User: What chemical problem does this site pose? The target is a TPM domain-containing protein from an unclassified Candidatus Omnitrophota bacterium, possibly just one domain, and the binder is a nanobody.

Target: MVKYLDKNSEAEVTAAIRRAEHKTSGEIRVHLRRKCKGDVFEAARKIFHKLRMHKTKHRNAVLIYVALDSRQFAVLGDRGIHEKVGDLFWKETRDKMKSLFSQARVKEAIVAGVMDAGEKLKYYFPTEKADKNELSDTITAD

Starting nanobody: EVQLVESGGGLVQAGGSLRLSCVASGITLSNSYMAWYRQPPGNERDWVATIGVDYINYADSVKGRFTVSRDNAKNTLYLQMNSLEPEDTATYYCWDYRRDIWGQGTLVTVSS

Reply: The site mixes acidic and basic side chains with hydrophobic ones, so a binder must cover greasy patches while satisfying the polar groups beside them. Every structure and binding effect here is a computational judgment from a modelled interface, not a measurement. Numbering runs sequentially along each chain, without an antibody scheme.

User: In the nanobody's CDR3, Y97 packs against target L76 and hydrogen-bonds to the target's G77 backbone. Is Y97R predicted to bind more strongly than the parent sequence, or more weakly?

Reply: More weakly. The design has no reliable docked arrangement, so its contacts are unknown. A flexible, charged arginine probably cannot reproduce tyrosine's combination of packing and hydrogen bonding.

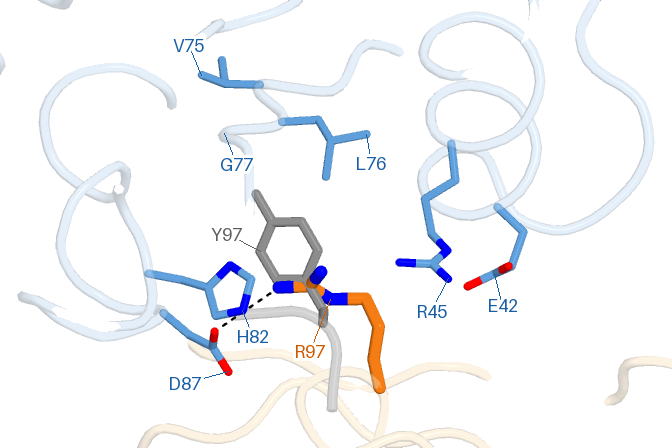
Y97R near target L76 and G77, with the old side chain gray, the new one orange and target residues blue. Each close-up shows one of several predicted models, with close polar atoms joined by dashes; the description keeps to bonds found in a majority of the models.

User: R99, also in CDR3, only grazes target H82. Before I order R99G, is it expected to hurt binding?

Reply: No, it is essentially neutral. Glycine makes no lasting contact. Binder V53 gains packing on target D87, while binder N31 and R98 lose some contacts, perhaps an even trade. The parent sequence stays.

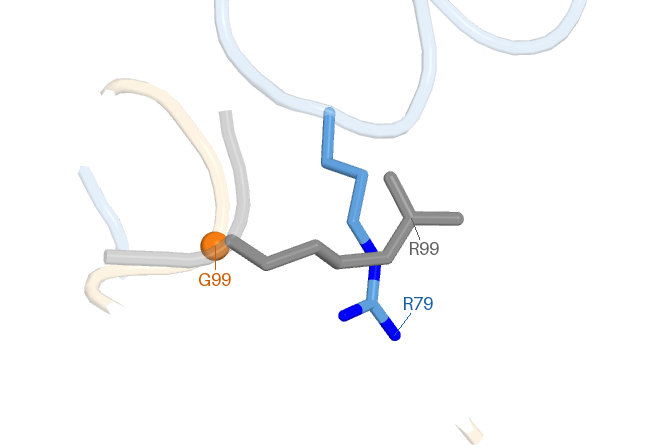
R99G near target R79, with the old binder laid onto the new pose.

User: CDR3's D100 has no stable contact with the target. Classify predicted binding with D100Q as increased, decreased or unchanged.

Reply: Increased. Q100 hydrogen-bonds to the target's G77 backbone. Binder N57 gains a hydrogen bond to target D39, and binder Y97 packs against target R45. Glutamine can donate hydrogen bonds, unlike aspartate, and removing a negative charge near target D78 may also help. D100Q joins the parent sequence.

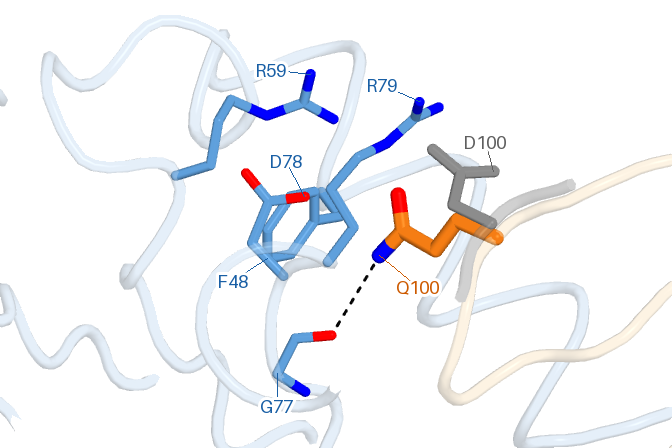
D100Q with target F48, R59, G77, D78 and R79.

User: S30 in CDR1 brushes target D87. Describe how S30N is modelled to bind.

Reply: About as well as the parent sequence. Asparagine also just brushes D87, so its extra size apparently adds little. S30 stays.

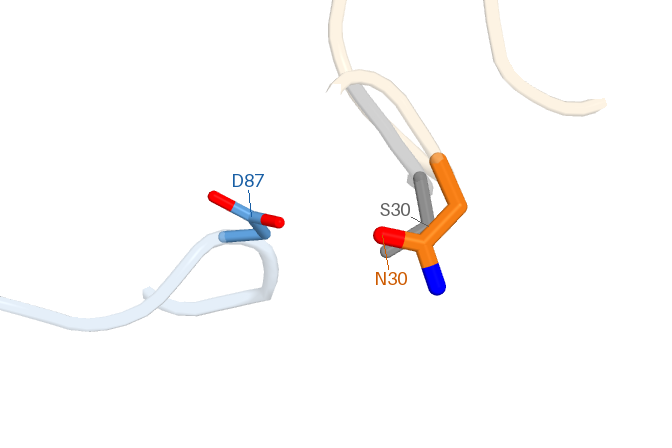
S30N beside target D87.

User: S32 in CDR1 has no persistent target contact. How does S32G compare in predicted affinity?

Reply: It outperforms the parent sequence and is carried forward. Glycine makes no persistent contact either, and binder R98 loses a hydrogen bond to the target's D87 backbone, so contacts don't explain the gain. Glycine may let the loop adopt a more suitable shape.

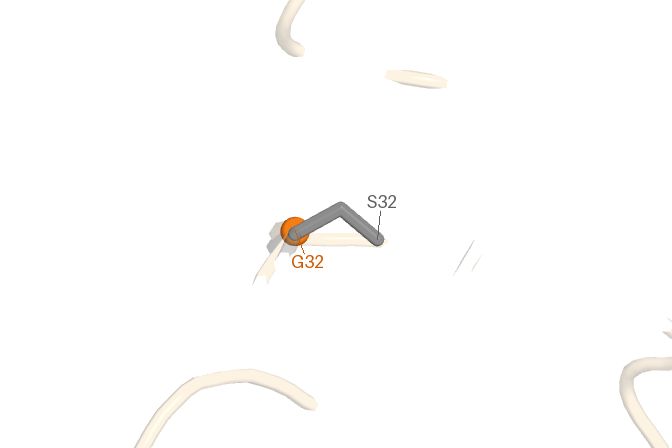
S32G, with no target residue close enough to draw.

User: Binder Y97 now packs against target F41, R45 and L76 and hydrogen-bonds to the backbone of F41 and E42. Which way does predicted binding move with Y97L?

Reply: Sharply downward. Leucine keeps only the L76 contact. Binder R99 also loses its contacts with target H82, and binder Q100 its bond to target G77. Hydrophobic bulk alone seems insufficient, so tyrosine stays.

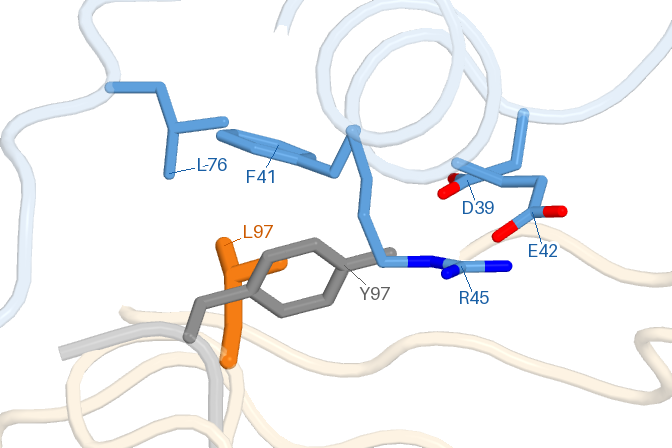
Y97L with target D39, F41, E42, R45 and L76.

User: N31 in CDR1 rests against target L88. Is N31S a stronger or weaker binder in the predictions?

Reply: Neither; it is about equivalent. Serine hardly reaches L88, while binder Y33 gains packing on target R94. The L88 contact appears to matter little. N31 stays.

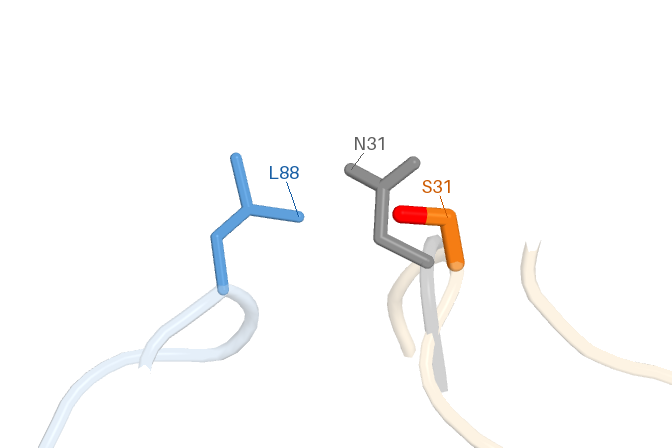
N31S beside target L88.

User: Y97F removes the hydroxyl from the binder tyrosine that packs on target F41, R45 and L76 and bonds to the target backbone. Is that expected to hurt binding?

Reply: Yes, severely, and no dependable pose emerges. Since the ring remains, the hydroxyl's hydrogen bonds are probably essential. Arginine and leucine lack that group too, which fits their results. Y97 stays.

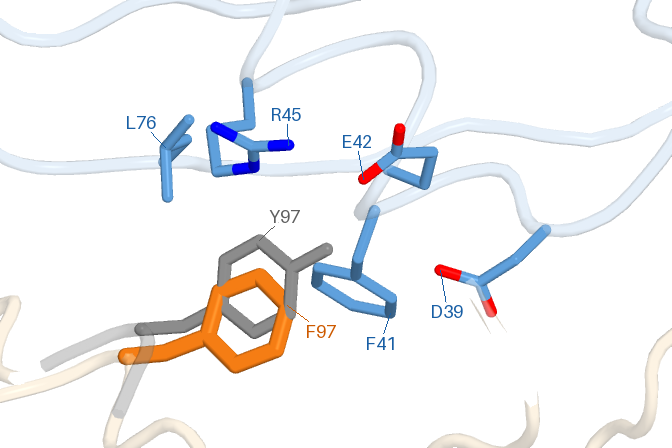
Y97F with target D39, F41, E42, R45 and L76.

User: CDR3's R98 packs against target H82 and D87 and forms a salt bridge with D87. Is computed binding increased, decreased or unchanged by R98G?

Reply: Increased, and R98G enters the parent sequence. Glycine only skims target G77, D78, R79 and H82. Binder Y33 gains packing on target R94, but binder R99 loses target H82 and binder Q100 its bond to target G77. The contacts don't account for the improvement. Arginine may cost more in desolvation or loop strain than its salt bridge repays.

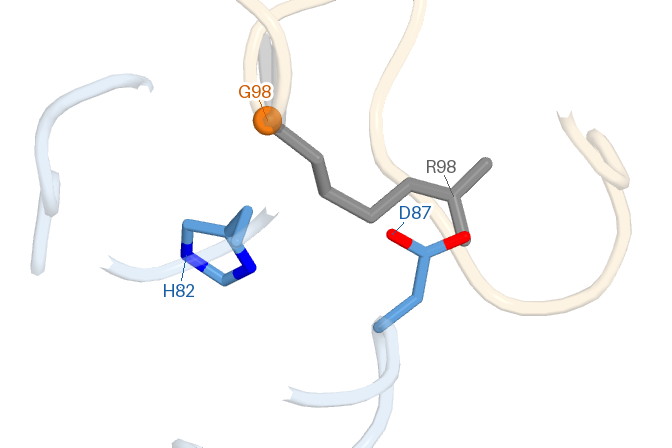
R98G with target H82 and D87.

User: G98Q puts a side chain back where the binder's glycine skims those target residues. How is it predicted to bind?

Reply: Much as the parent sequence does. Q98 packs against target H82, and the binder's S30 backbone bonds to target D87, while binder Y97 loses its bond to target F41. Since glutamine is tolerated, the earlier gain probably reflects removing arginine more than a need for glycine. G98 stays.

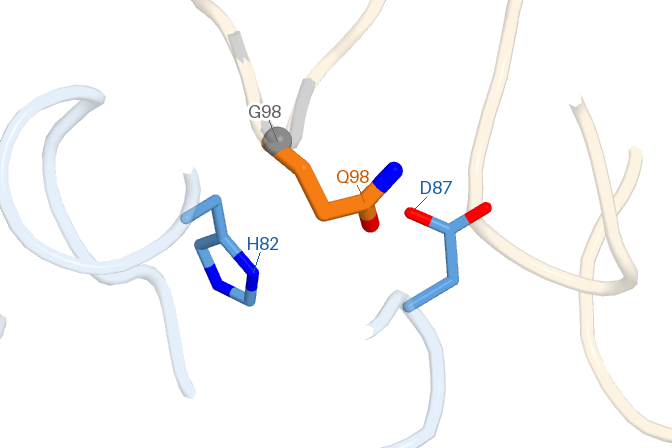
G98Q with target H82 and D87.

User: Binder N31 still rests against target L88. How does N31I compare in modelled affinity?

Reply: It matches the parent sequence closely. Isoleucine packs against target D87 and L88, its backbone bonds to D87, and binder R99 regains target H82. The added contacts bring no clear benefit, suggesting a permissive position. N31 stays.

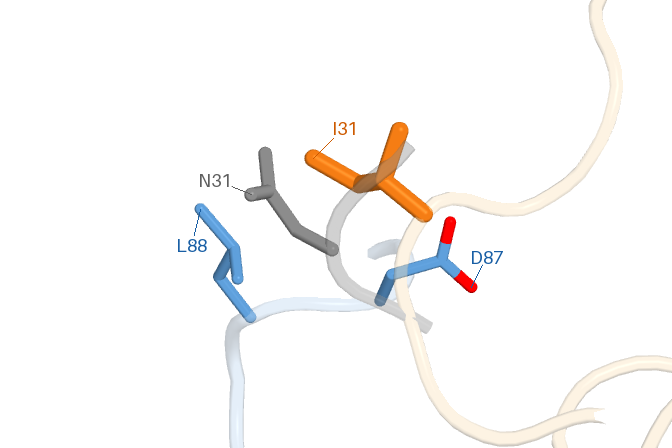
N31I with target D87 and L88.

User: N57 in CDR2 hydrogen-bonds to target D39. Where does predicted binding go with N57V?

Reply: Steeply downward, with no trustworthy placement of the nanobody. Valine's side chain cannot donate a hydrogen bond and would put a nonpolar group beside a carboxylate, a likely cause. N57 stays.

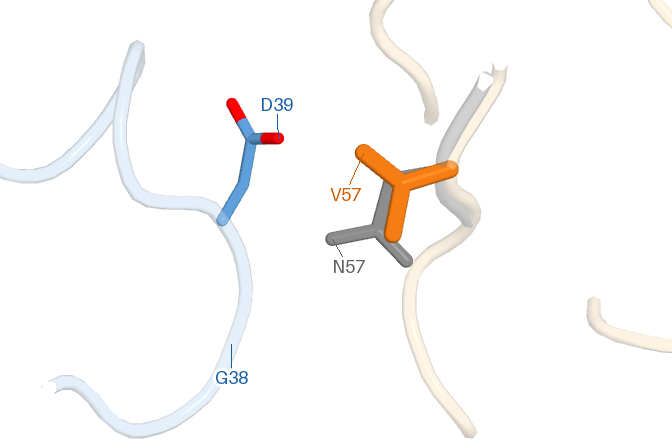
N57V near target G38 and D39, with the variant laid onto the earlier design's pose.

User: W95 in CDR3 lies against target R45. Should W95Q be a stronger or weaker binder, by prediction?

Reply: A weaker one. Glutamine scarcely touches R45, binder Y37 loses its packing there, and binder Y97 loses both bonds to the target backbone. New contacts with target D39, F48 and D87 don't compensate. Tryptophan's broad ring probably suits arginine's flat, cationic end and steadies the neighboring tyrosines, so it stays.

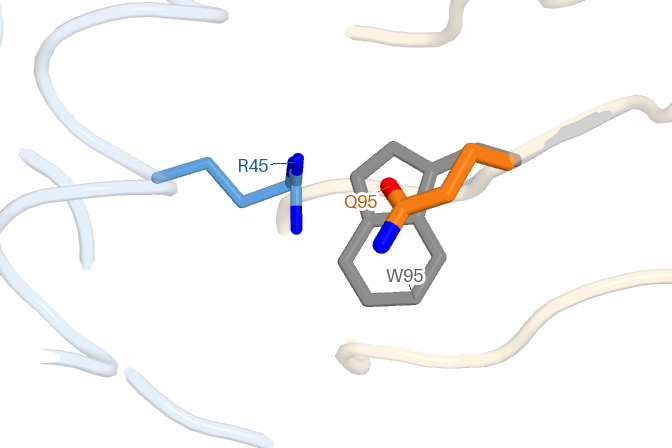
W95Q beside target R45.

User: L29 in CDR1 makes no sustained target contact. Is L29I predicted to harm binding?

Reply: No, it is essentially neutral. Isoleucine likewise makes no sustained contact, though the binder's G32 backbone gains a bond to target D87. Exchanging similar hydrophobic residues here probably disturbs little. L29 stays.

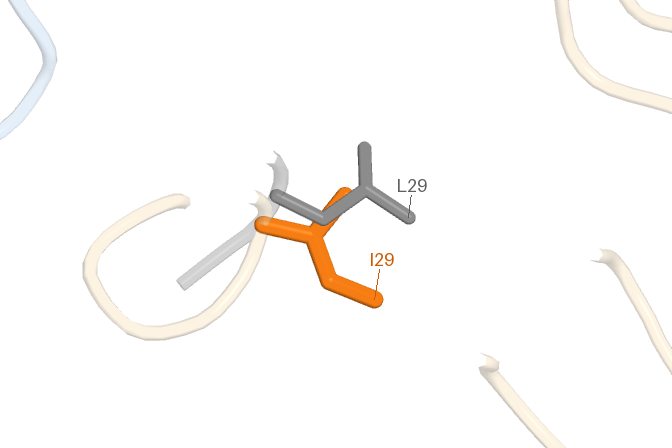
L29I, with no target residue near enough to show.

User: Y33 in CDR1 packs against target F41 and R94. Classify the predicted effect of Y33K on binding.

Reply: About unchanged. Lysine still packs against F41, probably through its hydrocarbon stem, but brings a positive charge near R94. Binder W47 gains contact with target G38, and binder Y55 loses target V40. Binder R99 trades its salt bridge with target D87 for packing on H82. An aromatic ring seems optional here. Y33 stays.

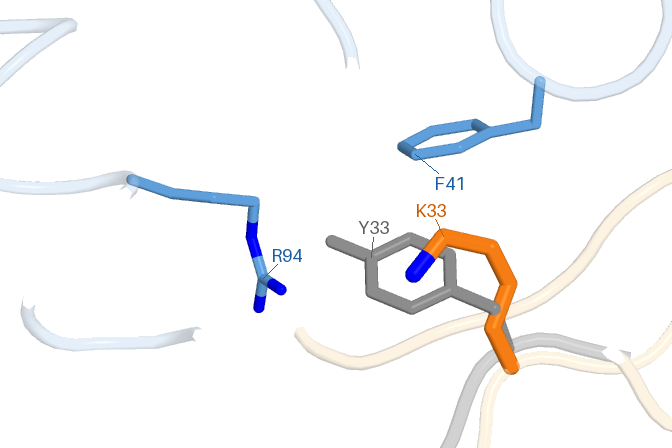
Y33K with target F41 and R94.

User: Which design is best overall?

Reply: The one carrying S32G, R98G and D100Q, predicted to bind far better than the starting nanobody, with a confidently modelled interface.

Final nanobody: EVQLVESGGGLVQAGGSLRLSCVASGITLSNGYMAWYRQPPGNERDWVATIGVDYINYADSVKGRFTVSRDNAKNTLYLQMNSLEPEDTATYYCWDYGRQIWGQGTLVTVSS

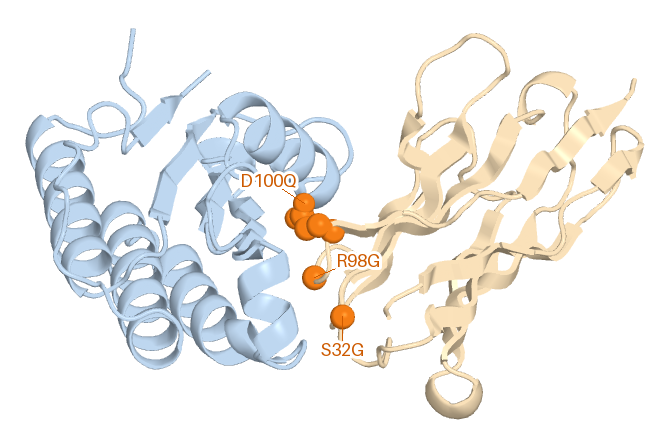
The final complex, with the target pale blue, the binder pale orange and side chains that differ from the start as orange spheres.

User: What does this target want from a binder?

Reply: The predictions favor a binder anchored on target D39, F41, E42, R45 and L76. Binder position 97 needs tyrosine, apparently for both its ring and its hydroxyl. Position 95 favors a large aromatic against R45, and position 57 a hydrogen-bond donor for D39. Binder T50 and Y55 also bond to D39, while framework Y37 engages E42 and R45 and W47 covers D39 and E42, though no substitution tests these positions.

Around that core, the predictions favor glycine at binder position 32, glycine or glutamine at 98, and glutamine over aspartate at 100. Binder positions 29, 30, 31, 33 and 99 tolerate the substitutions tried, and extra contacts with target D87 and L88 earn little. They argue against replacing Y97, shrinking W95, putting a hydrophobic residue at 57, or keeping arginine at 98 merely for its salt bridge.